Researcher: The target is a SUF system NifU family Fe-S cluster assembly protein from Chloroflexota.

Target sequence: MGGMDDLYREQILEHHRTPHNFGQLAEPTISVDGRNPSCGDLITMQLQLDAEGLITDVAFSGRGCAISQASASLLTDELRGKRAEEITALGSPYVMELLGVEVGPSRIHCALLGLETTQKALATWRSKS

Starting binder: SELELLFDHEIAHLKEMKRRILKDRDLSAKERRIMKKNYKENVKFLKEFMEAQGVDFDEYADR

This is the structural model for those sequences.
């Protein structure tokens, strides 16, 4: 049950067709690129953070498979109002819960790209603050 | 339709993967091998999904 046939479920299609938070921030606190060499996906994650590490705005852009785009769209809806440490603590189970489906080995890195790029941005921001 | 938008997007993504497998000088041998494996699996998956929707992958990709 589940698996590859569930991958293009309605939620994934909706966030692929009309991605949330797609674009660029005018003056992001941090902007980081993430790349998935397994399939060539590229994403830029931009965050606005206050001095206390609260995420106040977010945008993503780039190109990739429908899964990486939908995953980033779903994730970025959850970032505003969260503290950096809350996001740093997340892992693949959180992303699978957002997607509502377990992805197979050929798509797992696509699914995780948004979260991993966000966590890279937060680590970079922390090293500079 | 939403399915047609998905098909167009996924086919374009697969075409870009194939272009990189063949022509991207910055891919390492290991990266190229992994991308080829994922490309083949993703093509197979999309063909099967499109067939389940009553759509022939090869005819659709040629339009």
């Amino acid at each position: 049950m589940g698996g590859m046939d569930d991958l293009y479920r309605e939620q994934i299609l909706e966030h692929h067709r009309t991605p949330h938070n797609f674009g660029q921030l005018a003056e992001p606190t941090i902007s980081v690129d993430g790349r998935n060499p397994s399939c060539g996906d590229l994403i830029t994650m931009q965050l606005q953070l206050d001095a206390e590490g609260l995420i106040t705005d977010v945008a993503f852009s780039g190109r990739g498979c429908a899964i990486s785009q939908a995953s980033a769209s779903l994730l970025t809806d959850e970032l505003r109002g969260k503290r950096a440490e809350e996001i740093t603590a997340l892992g693949s189970p959180y992303v699978m819960e957002l997607l509502g489906v377990e992805v197979g080995p050929s798509r797992i890195h696509c699914a995780l790209l948004g979260l991993e790029t966000t966590q890279k941005a937060l680590a970079t921001w922390r090293s500079k603050s | 339709s939403e399915l047609e938008l998905l098909f167009d997007h996924e086919i374009a993504h697969l075409k870009e993967m194939k272009r990189r497998i063949l022509k991207d000088r910055d891919l390492s041998a290991k990266e190229r091998r992994i991308m080829k494996k994922n490309y083949k699996e993703n093509v197979k998956f999309l063909k099967e999904f499109m067939e389940a929707q009553g759509v022939d992958f090869d005819e659709y990709a040629d339009r």

Modeller: All structures and binding outcomes here are computed predictions, not measurements.

Researcher: How would you classify the binder's Phe49→Trp mutant: affinity-enhancing, affinity-reducing or neutral?

Modeller: Strongly affinity-reducing, by prediction. Phe49, in the second helix, rests against the target's Tyr8, and with tryptophan no reliable complex emerges. The larger ring may not fit there. We keep the starting sequence as the parent.

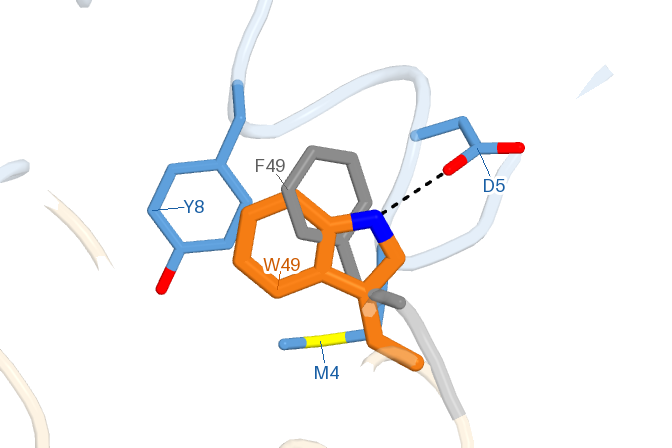
Phe49→Trp near target Met4, Asp5 and Tyr8, with the old side chain gray, the new one orange and target residues blue. Throughout, dashed lines are the polar contacts of just the one model drawn; the text follows the consensus of the predictions, so the two can differ.

Researcher: What does Glu2→Arg + Phe49→Tyr do to binding?

Modeller: It strengthens predicted binding. In the first helix, Glu2 pairs with the target's Arg17 but sits near the like-charged target Glu10. Arginine reverses that arrangement, forming a salt bridge with Glu10. Tyr49 keeps the contact with target Tyr8 and also reaches Met4, while binder Leu6 gains target His16. Either change could be responsible, and both enter the parent sequence.

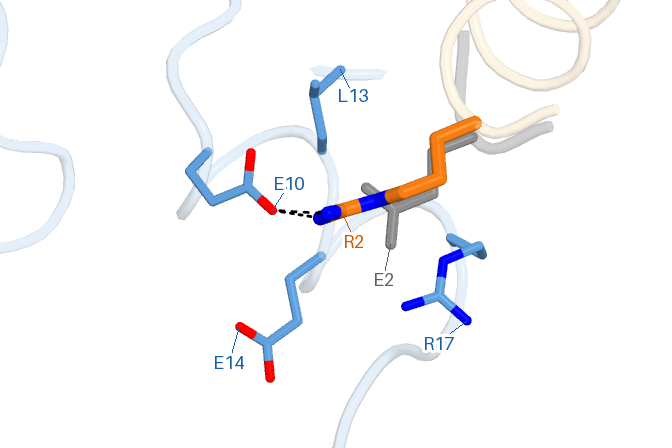
Glu2→Arg with target Glu10, Leu13, Glu14 and Arg17.

Researcher: Is Asn38→His + Leu46→Arg neutral for binding?

Modeller: No, it's predicted to be very detrimental, leaving no convincing bound arrangement. In the second helix, Asn38 lies against target Ser106 and Leu46 grazes target Tyr8. Histidine may be too bulky, or arginine's charge poorly accommodated. We discard both.

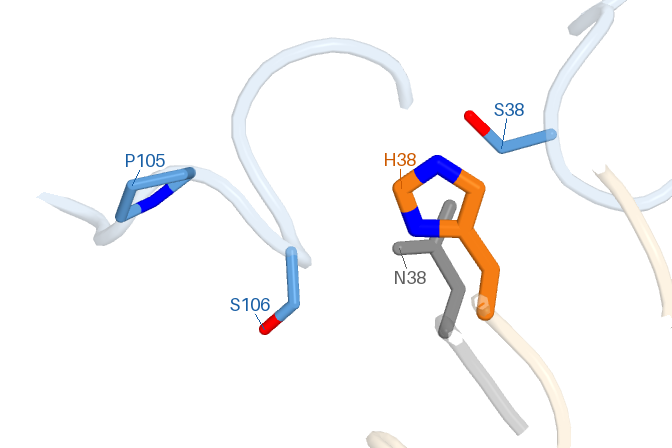
Asn38→His with target Ser38, Pro105 and Ser106.

Researcher: Does the Asp26→Glu + Asn42→Ile mutant hold the target as well as before?

Modeller: Yes, and even better in the model. Loop position 26 makes no lasting target contact either way. In the second helix, Ile42 gives up asparagine's hydrogen bond to target Ser106 but stays against Arg107, whose long side chain offers some nonpolar surface. Binder His9 and Leu46 also settle against target Gln69 and Tyr8, respectively. Isoleucine seems the likelier contributor, though it isn't tested alone. Both changes carry forward.

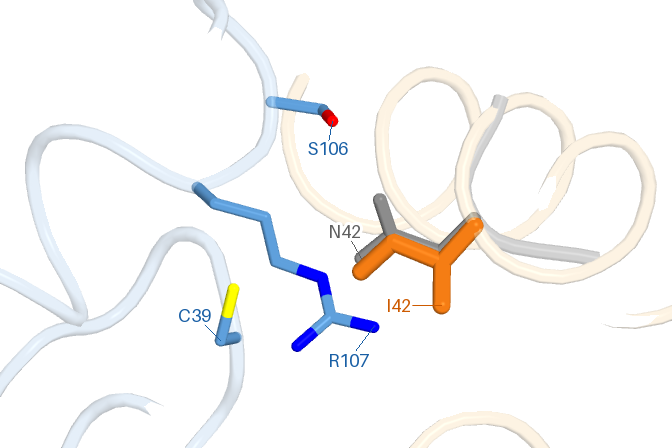
Asn42→Ile with target Cys39, Ser106 and Arg107.

Researcher: Would you expect Glu41→Val + Gln53→Glu to loosen the hold?

Modeller: Yes, the predicted hold loosens greatly. Both sit in the second helix. Val41 contacts target Ser106 more fully than glutamate does, while Glu53 loses glutamine's faint contact with target Asp5, perhaps through charge repulsion. Binder Arg2 comes against target Arg17, and binder Leu6 and Leu46 lose target His16 and Tyr8, respectively. The parent sequence stays.

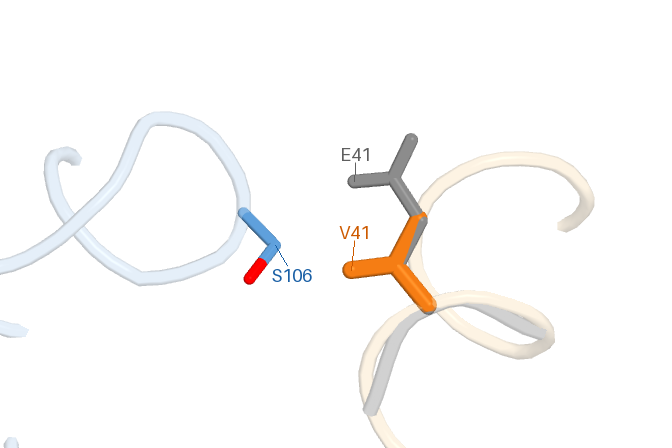
Glu41→Val with target Ser106.

Researcher: Can you help me understand how Leu6→Tyr affects recognition of the target?

Modeller: Predicted recognition suffers badly. Leu6, in the first helix, nestles among the target's Tyr8, Leu13 and His16, and the mutant has no dependable placement. That largely nonpolar patch probably suits leucine better than a long, rigid ring with a polar tip. We keep leucine.

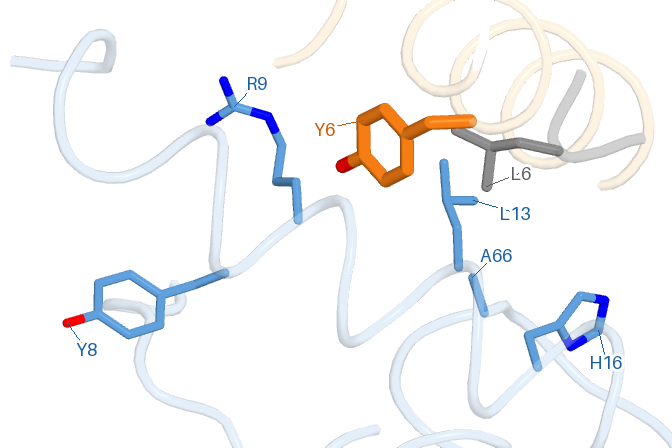
Leu6→Tyr with target Tyr8, Arg9, Leu13, His16 and Ala66.

Researcher: How would you classify its neighbour, Leu5→Met?

Modeller: As affinity-reducing in the prediction. Both side chains lie against target Arg17, so the local contact doesn't explain it. Farther along the helix, binder His9 loses target Gln69, and binder His13 loses its hydrogen bond to the target's Cys65 backbone, suggesting a small shift in seating. Methionine isn't kept.

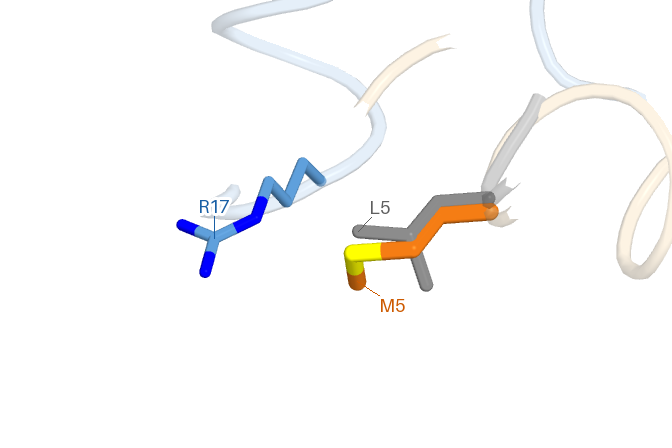
Leu5→Met with target Arg17.

Researcher: What does Leu3→Pro + His9→Tyr do to binding?

Modeller: It sharply weakens predicted binding, and no credible complex forms. Leu3 only brushes target Leu13, but proline could disturb the start of the first helix. His9 hydrogen-bonds to target His16 and the Gly64 backbone while touching Cys65, Ala66 and Gln69. Tyrosine would struggle to reproduce that geometry. Either change might be to blame, and neither is kept.

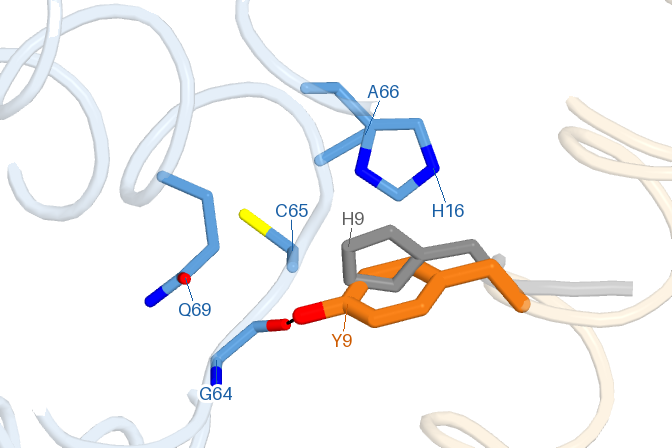
His9→Tyr with target His16, Gly64, Cys65, Ala66 and Gln69.

Researcher: Is Glu48→Arg a neutral change?

Modeller: No, it's detrimental in the model. Glu48, in the second helix, leans on target Met4, whereas arginine finds no consistent partner. Binder His9 again loses target Gln69, and binder His13 its bond to the Cys65 backbone. Why the effect reaches the other helix is unclear. Glutamate stays.

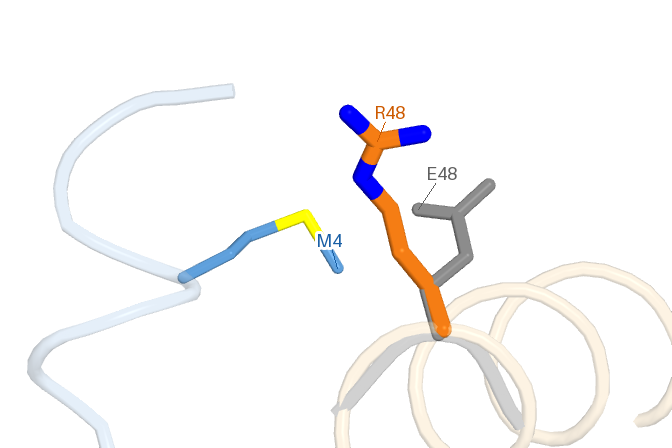
Glu48→Arg with target Met4.

Researcher: Does the Arg2→Glu + Phe45→Ala mutant hold on as well as the parent sequence?

Modeller: No, it's predicted to hold on far less well. Position 2 switches its salt bridge from target Glu10 back to Arg17. In the second helix, Phe45 covers the target's Met4, Leu7 and Tyr8, which alanine is too short to reach. Binder His9 and His13 suffer the same losses as in the previous mutant. Uncovering that hydrophobic patch is plausibly costly, but the reversal at position 2 may also matter. We drop both.

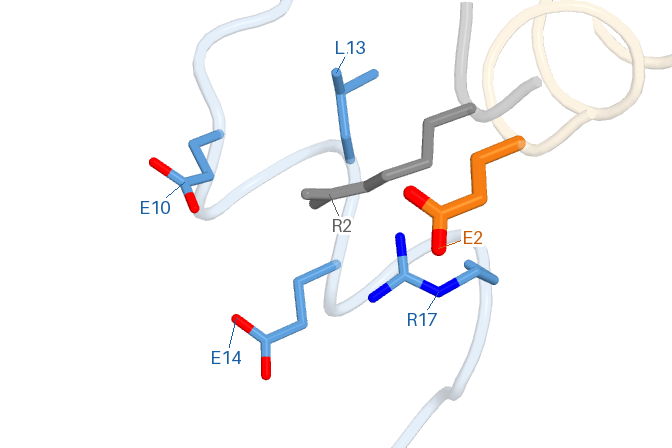
Arg2→Glu with target Glu10, Leu13, Glu14 and Arg17.

Researcher: Would you expect Arg20→Gln to loosen the hold?

Modeller: No, the predicted hold tightens. Arg20, in the first helix, hardly reaches target Gly40, while glutamine hydrogen-bonds to its backbone. A shorter, neutral amide seems to suit this spot. Binder Met35 also gains target Pro37. The improvement comes despite binder His13 losing a hydrogen bond to target Asp41, and binder Arg19 approaching the like-charged target Arg63. Gln20 joins the parent sequence.

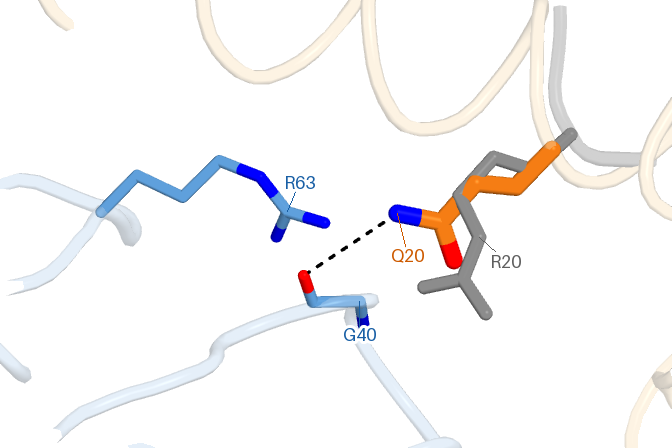
Arg20→Gln with target Gly40 and Arg63.

Researcher: How does the binder's Glu10→Leu affect recognition?

Modeller: Recognition suffers severely in the prediction, with no trustworthy docking. This first-helix glutamate lies against target Tyr8 and Ala66, hydrogen-bonds to Tyr8 and the Ala66 backbone, and forms a salt bridge with Arg107. Leucine can supply bulk but none of those polar bonds, which likely explains the loss. Glutamate stays.

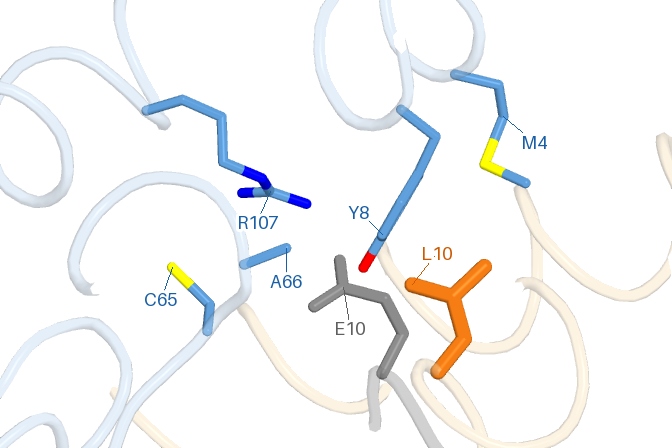
Binder Glu10→Leu with target Met4, Tyr8, Cys65, Ala66 and Arg107.

Researcher: How would you classify Glu10→Lys + Ile34→Thr?

Modeller: As strongly affinity-reducing, with no reliable complex predicted. Lysine would bring positive charge toward target Arg107, and threonine offers less nonpolar surface where Ile34, in the second helix, meets target Ser38. Given the leucine result, losing glutamate may be enough, so threonine's effect remains unknown. Neither carries forward.

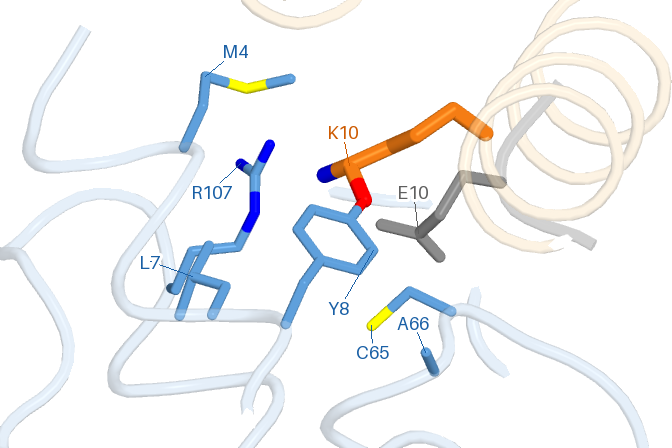
Binder Glu10→Lys with target Met4, Leu7, Tyr8, Cys65, Ala66 and Arg107.

Researcher: What does Glu16→Pro + Ile42→Leu do to binding?

Modeller: Modelled binding weakens drastically, leaving no settled position on the target. Proline removes Glu16's salt bridge with target Arg63 and probably distorts the first helix. Leucine alters the shape presented to target Arg107. Proline is the more obvious suspect, but this pair doesn't clear leucine. The parent sequence stays.

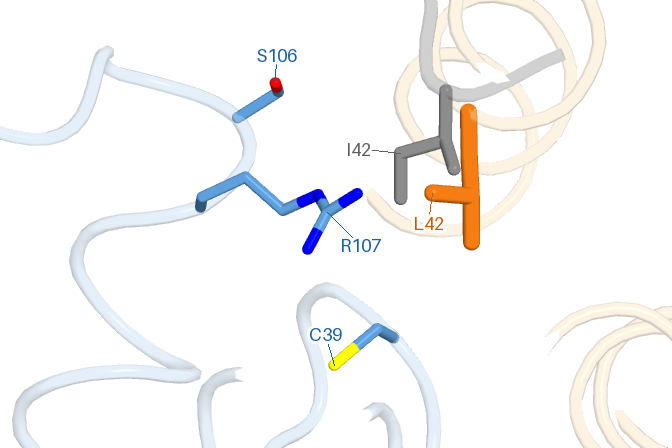
Ile42→Leu with target Cys39, Ser106 and Arg107.

Researcher: Is Glu10→Gln + Ile42→Val neutral?

Modeller: No, it's predicted to be highly detrimental, again without a convincing complex. Glutamine keeps glutamate's shape but cannot form the salt bridge to target Arg107, and valine trims the side chain touching that same arginine. This fits a need for negative charge at binder position 10, although valine could contribute. We keep neither.

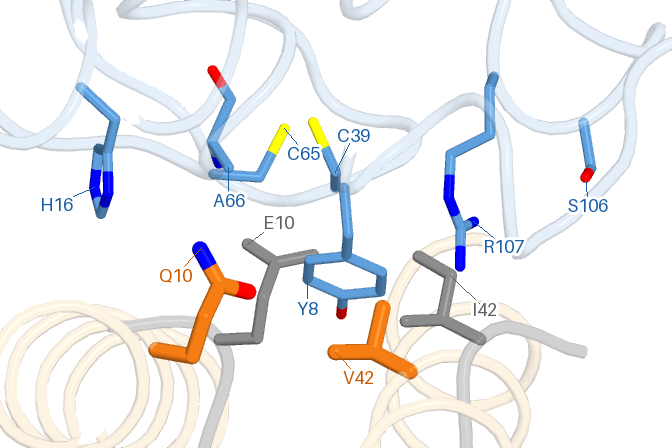
Binder Glu10→Gln + Ile42→Val with target Tyr8, Cys39, Ala66, Ser106 and Arg107.

Researcher: Does the Leu5→Ala + His13→Phe mutant hold on as well as before?

Modeller: Yes, and better, according to the prediction. Ala5 still touches target Arg17. His13 hydrogen-bonds to the backbone of target Cys39 and Cys65 and lies against Gly64 and Cys65. Phenylalanine gives up those bonds but spreads across Cys39, Asp41, Gly64 and Cys65, and binder Met35 gains target Cys39. Nonpolar cover may suit these cysteines, though alanine's share can't be separated. Both changes are kept.

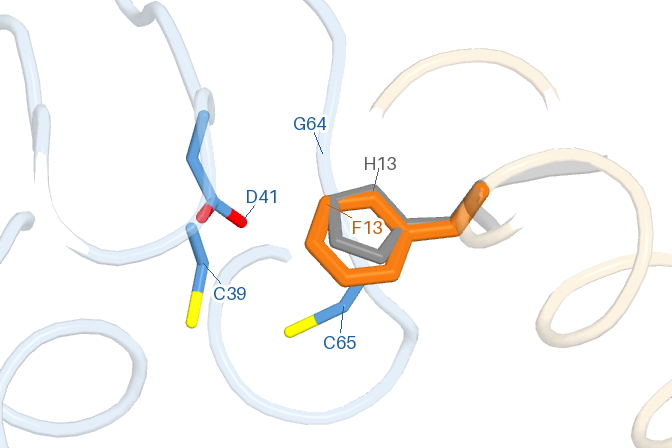
His13→Phe with target Cys39, Asp41, Gly64 and Cys65.

Researcher: Which design comes out best overall?

Modeller: That last mutant, whose interface is confidently modelled and whose predicted binding is far better than at the start. It carries Glu2→Arg + Leu5→Ala + His13→Phe + Arg20→Gln + Asp26→Glu + Asn42→Ile + Phe49→Tyr.

Final binder: SRLEALFDHEIAFLKEMKRQILKDRELSAKERRIMKKNYKEIVKFLKEYMEAQGVDFDEYADR

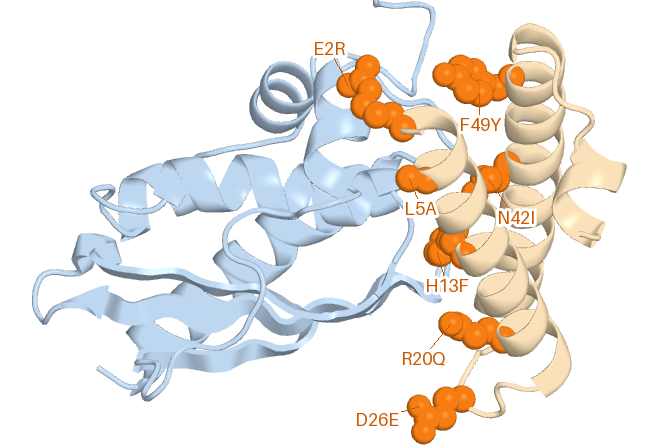
The final complex, with the target pale blue, the binder pale orange and side chains differing from the start as orange spheres.

Researcher: So what does this target want from a binder?

Modeller: On the first helix, the predictions favor glutamate at position 10 for target Tyr8, Ala66 and Arg107, leucine at 6 for the patch around target Leu13, and a neutral amide at 20 for the Gly40 backbone. On the second, they favor keeping Glu48 beside target Met4.

With less certainty, because the evidence comes from paired changes, they favor Arg2 opposite target Glu10, a small Ala5, a hydrogen-bonding His9, and Phe13 over the target's cysteines. The same goes for Ile42 against target Arg107, and aromatic Phe45 and Tyr49 around target Tyr8.

They argue against replacing the binder's Glu10, oversized rings at 6 or 49, methionine at 5, arginine at 48 and, more tentatively, proline in the first helix.